The target was a thioesterase superfamily protein from Elusimicrobiaceae.

Target sequence: MHAIKVKIYYHDTDCGNVVYYANYLKYFEMARTEYIASKGFDLKNLMEKGIFFVVARQEVEYKYPALYQDELSVETKLLEISPIKIVFENIITNQNGKITTKGKTTLVCVNKMGVPTYMPKEVSDALGA

Starting nanobody, numbered sequentially along the chain: QVQLQESGGGLVQPGGSLRLSCAASGFTLSNAIMSWVRQAPGEGREWVSYIQARSDNTYYADSVKGRFTIARDNVKNTLYLLMDSLKSDDTAVYYCARFTLRRSPGGEYSYDEVWGQGTQVTVSS

Predicted structure:
Amino acid sequence: MHAIKVKIYYHDTDCGNVVYYANYLKYFEMARTEYIASKGFDLKNLMEKGIFFVVARQEVEYKYPALYQDELSVETKLLEISPIKIVFENIITNQNGKITTKGKTTLVCVNKMGVPTYMPKEVSDALGA
Amino acid sequence: QVQLQESGGGLVQPGGSLRLSCAASGFTLSNAIMSWVRQAPGEGREWVSYIQARSDNTYYADSVKGRFTIARDNVKNTLYLLMDSLKSDDTAVYYCARFTLRRSPGGEYSYDEVWGQGTQVTVSS
Repeated sequence: MHAIKVKIYYHDTDCGNVVYYANYLKYFEMARTEYIASKGFDLKNLMEKGIFFVVARQEVEYKYPALYQDELSVETKLLEISPIKIVFENIITNQNGKITTKGKTTLVCVNKMGVPTYMPKEVSDALGA
Repeated sequence: QVQLQESGGGLVQPGGSLRLSCAASGFTLSNAIMSWVRQAPGEGREWVSYIQARSDNTYYADSVKGRFTIARDNVKNTLYLLMDSLKSDDTAVYYCARFTLRRSPGGEYSYDEVWGQGTQVTVSS
């Protein structure tokens, strides 16, 4: 299981004192970045090699609000990988074990010009291991 | 309406050659990234070769490099996989696949995948 911890501060919340719904996408991105790092790859180094990922689909379910000072666990699971795409699932739970948010993110590999391209086999193999 | 139809598979002896074809309809083949993917029984999918959209830029898996050639015939709207020096390890169902990525005026991306039904290649003495 891969997870990161995110502490909620006022800048994460909206005028209703709950996390602004779009901020969950940031937590998903932070979590998948750490997942990729745990497999031995740094997104910056991949970009220097001409390997870029764009979000082609994002699905989110908002189950329970996250509040100021909550301690969120953002879990990342690989659902699917091919040379051209990665599908991640994120499940966010609060400090009480309550699921706040579920996410599913589809990333597509592109070159520096935004044209779909296949990632090197060593990258796709490592991410799927 | 978008369809891919593979053909040209069969039984061949080690060291033999085959040409697989993938007839495309409902789109212009050169506008998409096209690939050949194989799957042996009980194994995962292996992307063996692909060709970039709007270019002749090609890629090969190490397992087939130097033996397989991907080619596109834009007049016939057909993708080919020329397979030489076949080995028993090449035995699999071979699929033709189309991948496209579109960027909307708002900057959002969307992708699409189309797969054929596959053609069986069996390399056996």

Binding was never measured; all structures and outcomes described here were computed predictions.

The first trial combined Ser35→Asn and Tyr111→Leu in the binder. Ser35 had grazed target Tyr118, while Tyr111 lay against target Lys85 and Val108. Upon these replacements, the complex was predicted to form less readily. No reliable pose emerged to explain why.

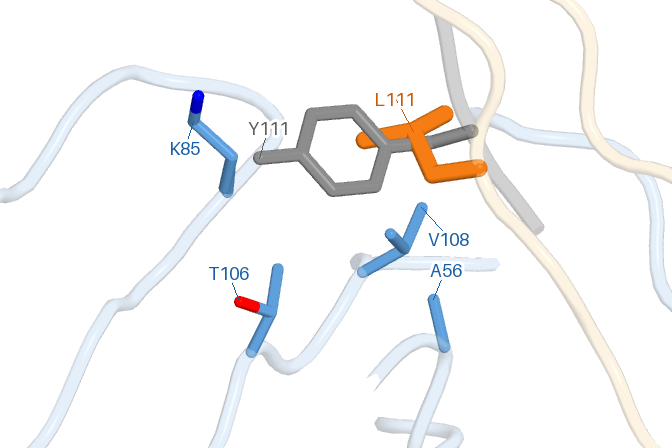
Tyr111→Leu, with the old side chain gray, the new one orange, and target Ala56, Lys85, Thr106 and Val108 blue. Only one of the repeated predictions is pictured each time, with dashes for its possible hydrogen bonds; the text goes by what most predictions agree on, which may be fewer bonds.

Leu101→Gln altered a CDR3 residue resting on target Val108 and Pro116. As a result, predicted affinity decreased. The binder could not be placed confidently, but a polar amide plausibly suited this nonpolar patch poorly.

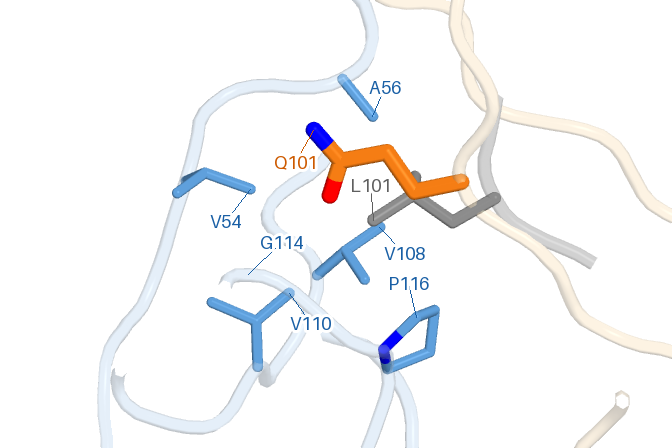
Leu101→Gln near target Val54, Val108, Val110 and Pro116.

Tyr50→Arg replaced a CDR2 residue that leaned on target Tyr118 and hydrogen-bonded to its backbone. When arginine was introduced, modelled affinity fell. The resulting geometry was uncertain, although losing the aromatic ring may have mattered.

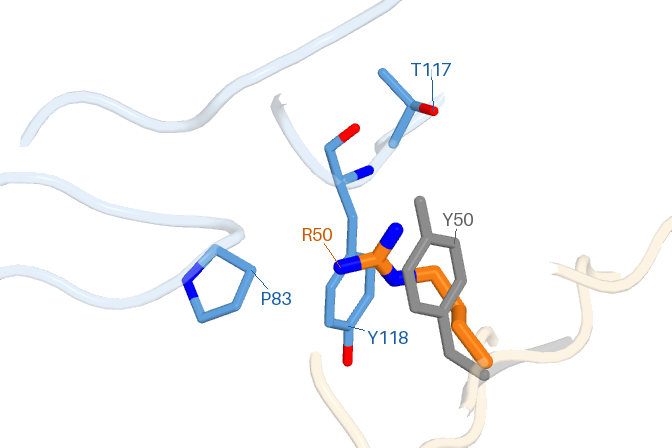
Tyr50→Arg, superimposed on the earlier pose, with target Pro83, Thr117 and Tyr118.

Tyr50→Ser revisited that position alongside Tyr109→Trp, where the CDR3 tyrosine had covered target Val54 and Ala56. The computed effect on binding was negative. Without a dependable pose or separate variants, neither replacement could be blamed.

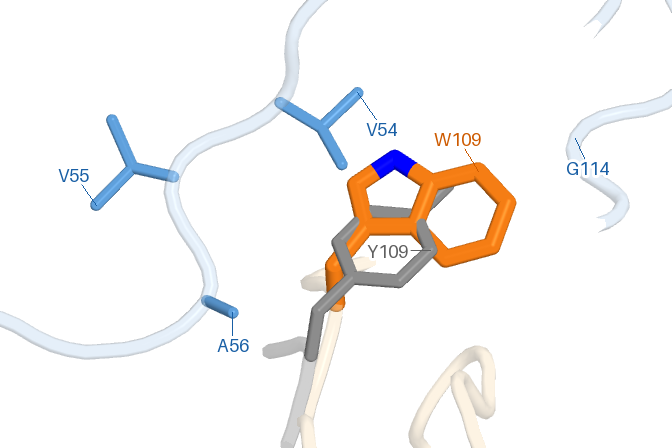
Tyr109→Trp beside target Val54, Val55, Ala56 and Gly114.

Tyr109→Phe removed only the hydroxyl from the ring over target Val54 and Ala56. This form was predicted to grip about as tightly and was not adopted. Both contacts persisted, suggesting that the hydroxyl was dispensable, and binder Arg45 gained a salt bridge to target Glu80.

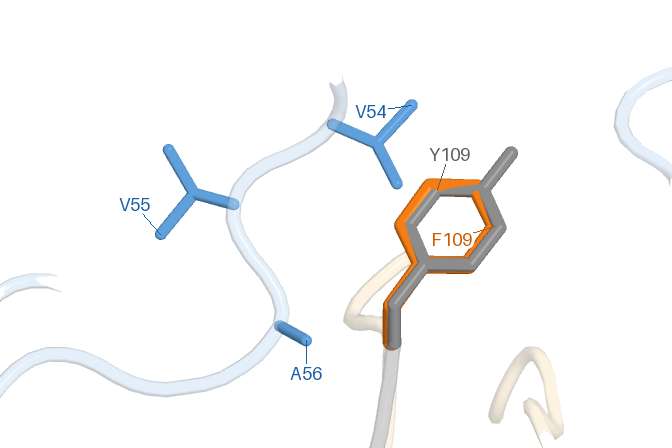
Tyr109→Phe with target Val54, Val55 and Ala56.

The next trial paired Ile33→Leu, at a CDR1 contact with target Pro116, and Tyr111→Glu, at the contact with target Lys85 and Val108. Predicted binding improved greatly, and this became the working design. Leu33 still met Pro116, while Glu111 lay against target Ala56, Thr106 and Val108. Binder Tyr50, Gln52 and Phe99 gained contacts with target Thr117, Val115 and Val108, respectively. The interface may have settled more closely, but neither replacement was tested alone.

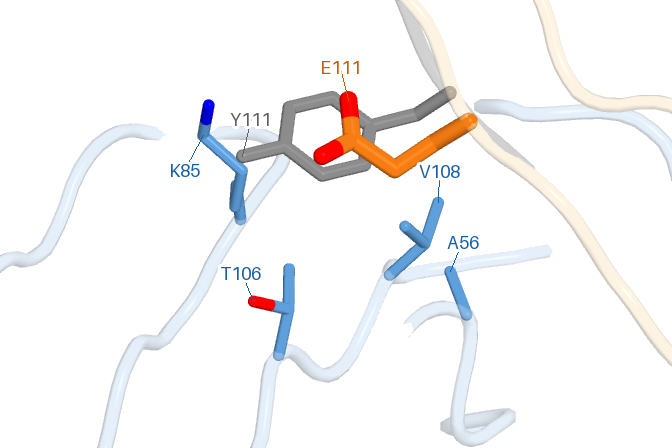
Tyr111→Glu among target Ala56, Lys85, Thr106 and Val108.

Gln52→Asp and Tyr59→Met both altered CDR2. Gln52 had touched target Val115 and hydrogen-bonded to the Pro116 backbone; Tyr59 had rested on target Tyr118. Upon replacement, the complex was expected to form less readily. Neither new residue held a steady contact, perhaps because aspartate lacked glutamine's reach and hydrogen-bond donor, and methionine lacked a flat ring.

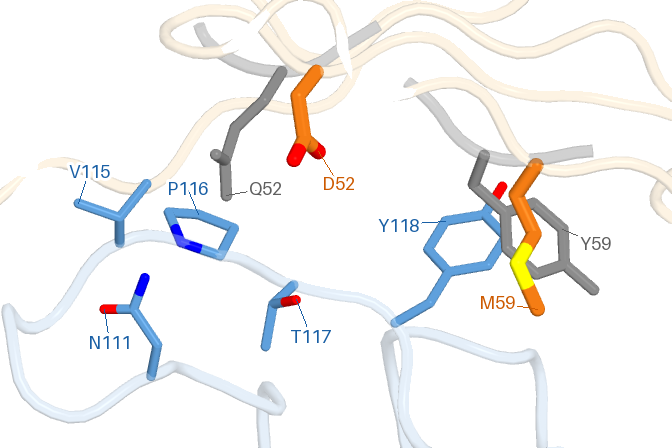
Gln52→Asp and Tyr59→Met near target Val115, Pro116, Thr117 and Tyr118.

Asn57→Asp changed a CDR2 residue with no stable target contact. As a result, predicted affinity increased, and the replacement was retained. Asp57 formed a backbone hydrogen bond with target Tyr118, although binder Leu33, Tyr50 and Gln52 lost contacts along target residues 115–117. Since the new bond involved backbone, the carboxylate may have acted indirectly, by repositioning the loop.

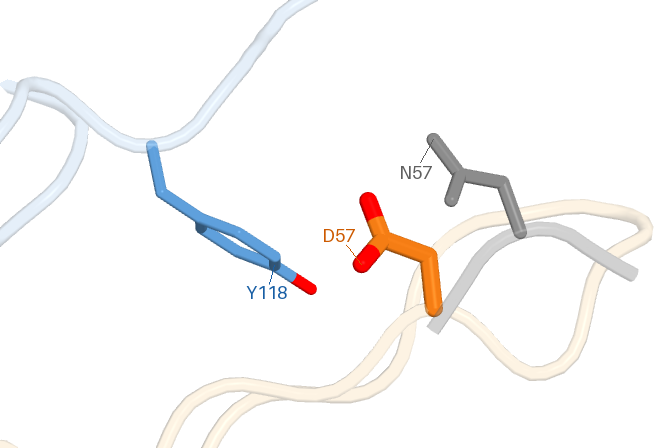
Asn57→Asp beside target Tyr118.

Asp112→Glu lengthened a CDR3 side chain that lacked a steady partner on the target. When it was introduced, computed affinity fell. Glu112 was equally unengaged, so the contacts offered no explanation.

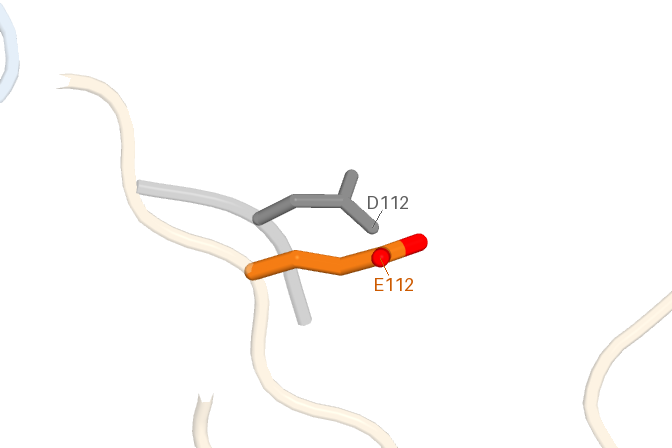
Asp112→Glu, with no target residue close enough to be drawn.

Ala53→Pro affected another residue without lasting target contact, this time in CDR2. Its predicted effect on binding was negative. Pro53 reached target Val115, but binder Gln52 lost its hydrogen bond to target Pro116, and binder Glu111 its salt bridge to target Arg57. Proline's constrained backbone may have shifted the fit.

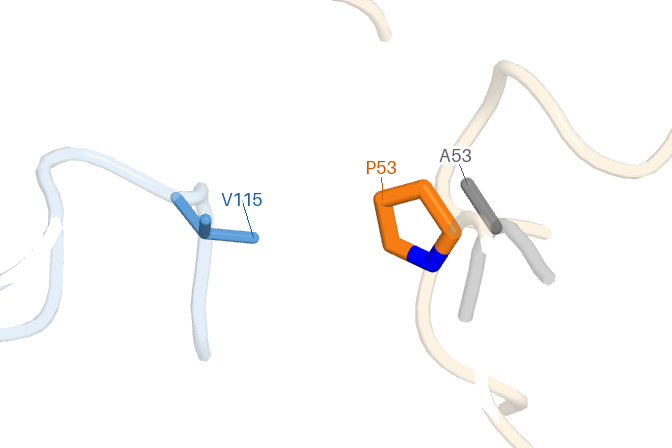
Ala53→Pro next to target Val115.

Ser35→Tyr accompanied the reversion Glu111→Tyr. Ser35 had no steady target contact, whereas Glu111 touched target Ala56 and Thr106 and formed salt bridges with Arg57 and Lys85. This form was predicted to grip more tightly and became the working design. Tyr111 lay against all four target residues, kept a backbone hydrogen bond to Arg57 and added a further hydrogen bond to it. Broad ring packing may have outweighed charge pairing, although Tyr35, itself unengaged, could have contributed indirectly.

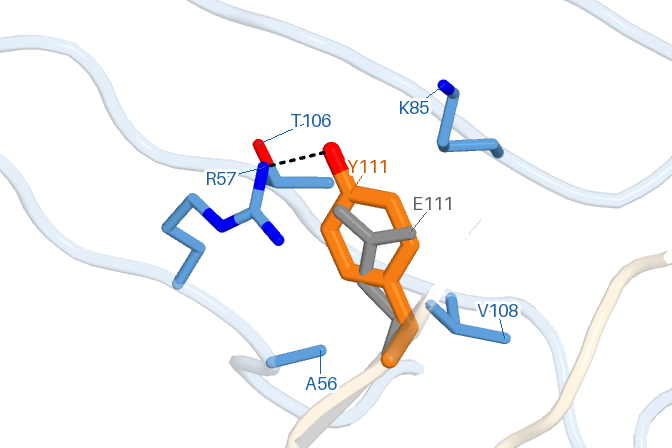
Glu111→Tyr among target Ala56, Arg57, Lys85 and Thr106.

Next came Ser110→Ile, at a CDR3 residue that only brushed target Ala56. Modelled binding worsened. Ile110 found no stable partner, binder Tyr109 left Ala56, and binder Tyr111 lost its backbone bond to target Arg57, suggesting that the branched side chain disturbed its neighbours.

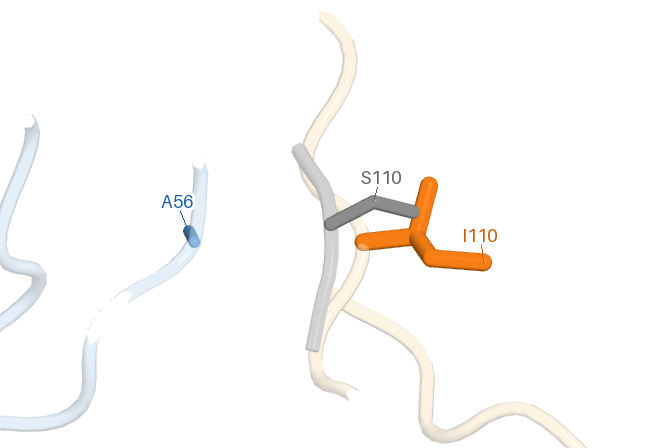
Ser110→Ile near target Ala56.

Tyr59→Ser and Tyr111→Met removed one ring from target Pro83 and Tyr118 and another from the patch around target Arg57. Upon these replacements, the complex was predicted to form less readily. Ser59 retained only Tyr118, and Met111 only target Ala56 and Thr106, consistent with both rings having supplied useful surface.

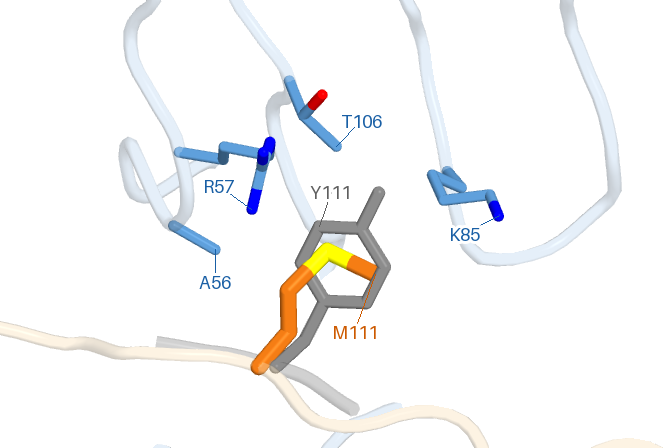
Tyr111→Met with target Ala56, Arg57, Lys85 and Thr106.

Leu33→Ile was combined with Tyr111→Glu. Leu33 had skimmed target Ile84, Pro116 and Tyr118, while Tyr111 covered the Arg57 patch. As a result, predicted affinity decreased sharply. Ile33 met Ile84 and Pro116, and Glu111 regained its salt bridges, but binder Glu113 approached the like-charged target Glu80. Repulsion and lost ring packing may both have contributed.

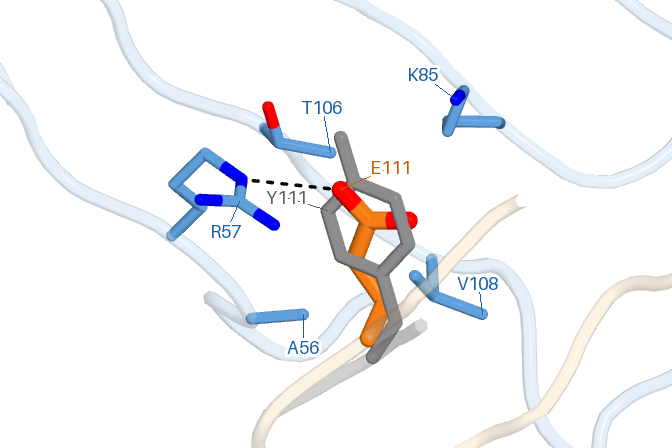
Tyr111→Glu beside target Ala56, Arg57, Lys85 and Val108.

Tyr50→Val came with Asp57→Tyr. Tyr50 had hydrogen-bonded to target Ser82 and touched Pro83, Ile84 and Tyr118; Asp57 had its backbone bond to Tyr118. When both were introduced, expected affinity fell. Tyr57 kept that bond and added packing, but Val50 lost Ser82 and Ile84, probably being too short. Binder Asp62 also neared the like-charged target Asp125.

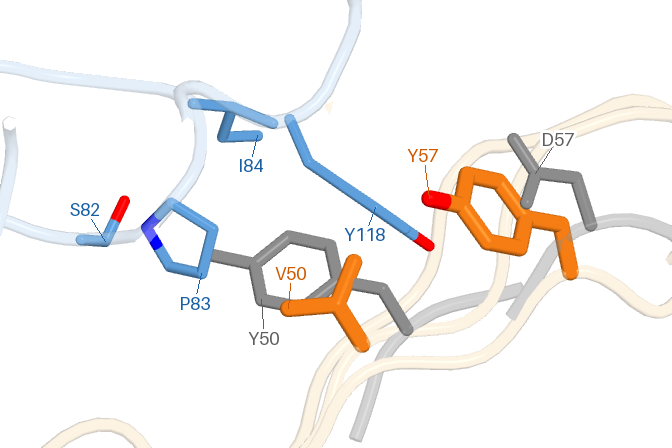
Tyr50→Val and Asp57→Tyr with target Ser82, Pro83, Ile84 and Tyr118.

Thr58→Ser altered a glancing contact with target Tyr118, while Leu101→Phe enlarged the residue on target Val108 and Pro116. The computed effect on binding was negative. Ser58 remained marginal. Phe101 additionally reached target Val54, Ala56 and Val110, but binder Tyr109 lost Ala56 and binder Tyr111 its backbone bond to target Arg57, possibly through crowding.

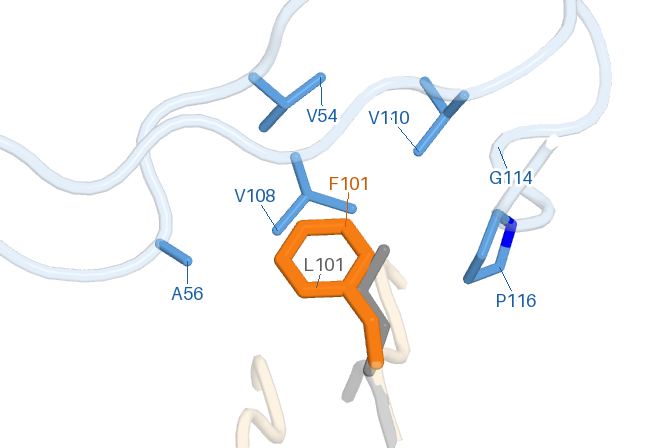
Leu101→Phe among target Val54, Ala56, Val108, Val110 and Pro116.

Ser30→Arg, at a CDR1 position without steady target contact, was paired with Tyr111→Glu on the target's Arg57 patch. This form was predicted to grip far less tightly. Arg30 stayed unengaged, and although Glu111 bridged to target Arg57 and Lys85, binder Trp47, Gln52 and Tyr59 lost contacts. Salt bridges again seemed a poor substitute for the ring, though that replacement was not isolated.

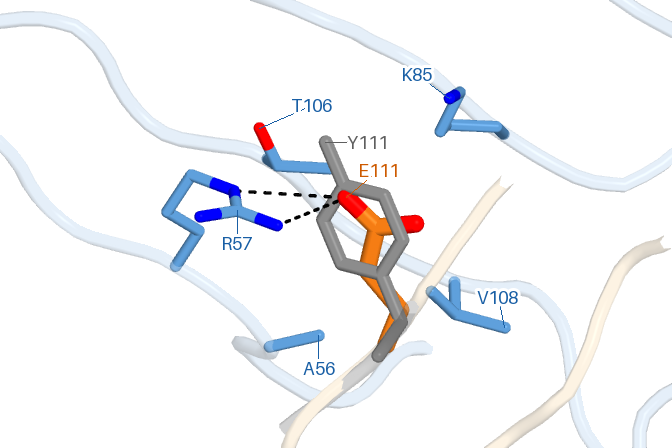
Tyr111→Glu near target Arg57, Lys85, Thr106 and Val108.

Tyr50→Ile and Tyr109→His changed the residues facing target Ser82–Ile84 and Tyr118, and target Val54 and Ala56, respectively. Predicted binding worsened greatly. Both kept their packing partners, but the hydrogen bond to Ser82 disappeared, as did the backbone bonds from binder Gln52 and Asp57 to Tyr118. Weaker CDR2 anchoring and a more polar ring on a nonpolar patch were both plausible causes.

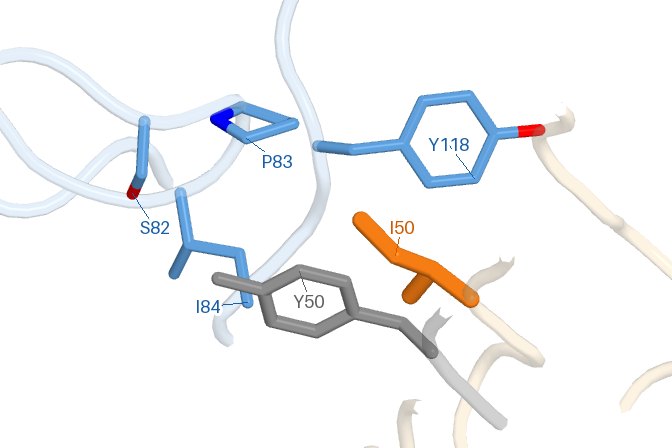
Tyr50→Ile with target Ser82, Pro83, Ile84 and Tyr118.

The best design overall carried Ile33→Leu, Ser35→Tyr and Asn57→Asp, with Tyr111 restored. Its interface was confidently modelled, and its predicted binding was far better than that of the starting nanobody.

Final sequence: QVQLQESGGGLVQPGGSLRLSCAASGFTLSNALMYWVRQAPGEGREWVSYIQARSDDTYYADSVKGRFTIARDNVKNTLYLLMDSLKSDDTAVYYCARFTLRRSPGGEYSYDEVWGQGTQVTVSS

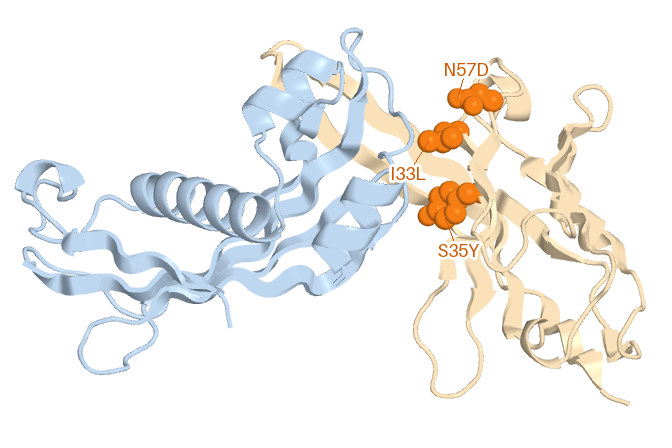
The final complex, with the target pale blue, the binder pale orange and side chains differing from the start as orange spheres.

The predictions favored a binder whose CDR3 covered the target's strands with nonpolar and aromatic side chains: Phe99 and a moderately sized Leu101 on target Val108 and Pro116, tyrosine or phenylalanine at 109 on target Val54 and Ala56, and Tyr111 against target Arg57 and Lys85. On the target loops bearing Pro83 and Tyr118, they favored the binder's Tyr50 and Tyr59 rings, with hydrogen bonds from Gln52 and Asp57. Binder Trp47 added packing, and binder Arg45, Asp62 and Glu113 paired with target Glu80, Lys121 and Lys85, although these positions, like Phe99, were never varied. Leu33 and Tyr35 in the binder accompanied gains without being tested alone.

The predictions disfavored variants that removed the binder's rings at 50 or 59, made 101 polar or bulkier, or placed proline at 53, isoleucine at 110 or glutamate at 112. Added contacts, even salt bridges, did not reliably compensate for lost ring packing and backbone hydrogen bonds.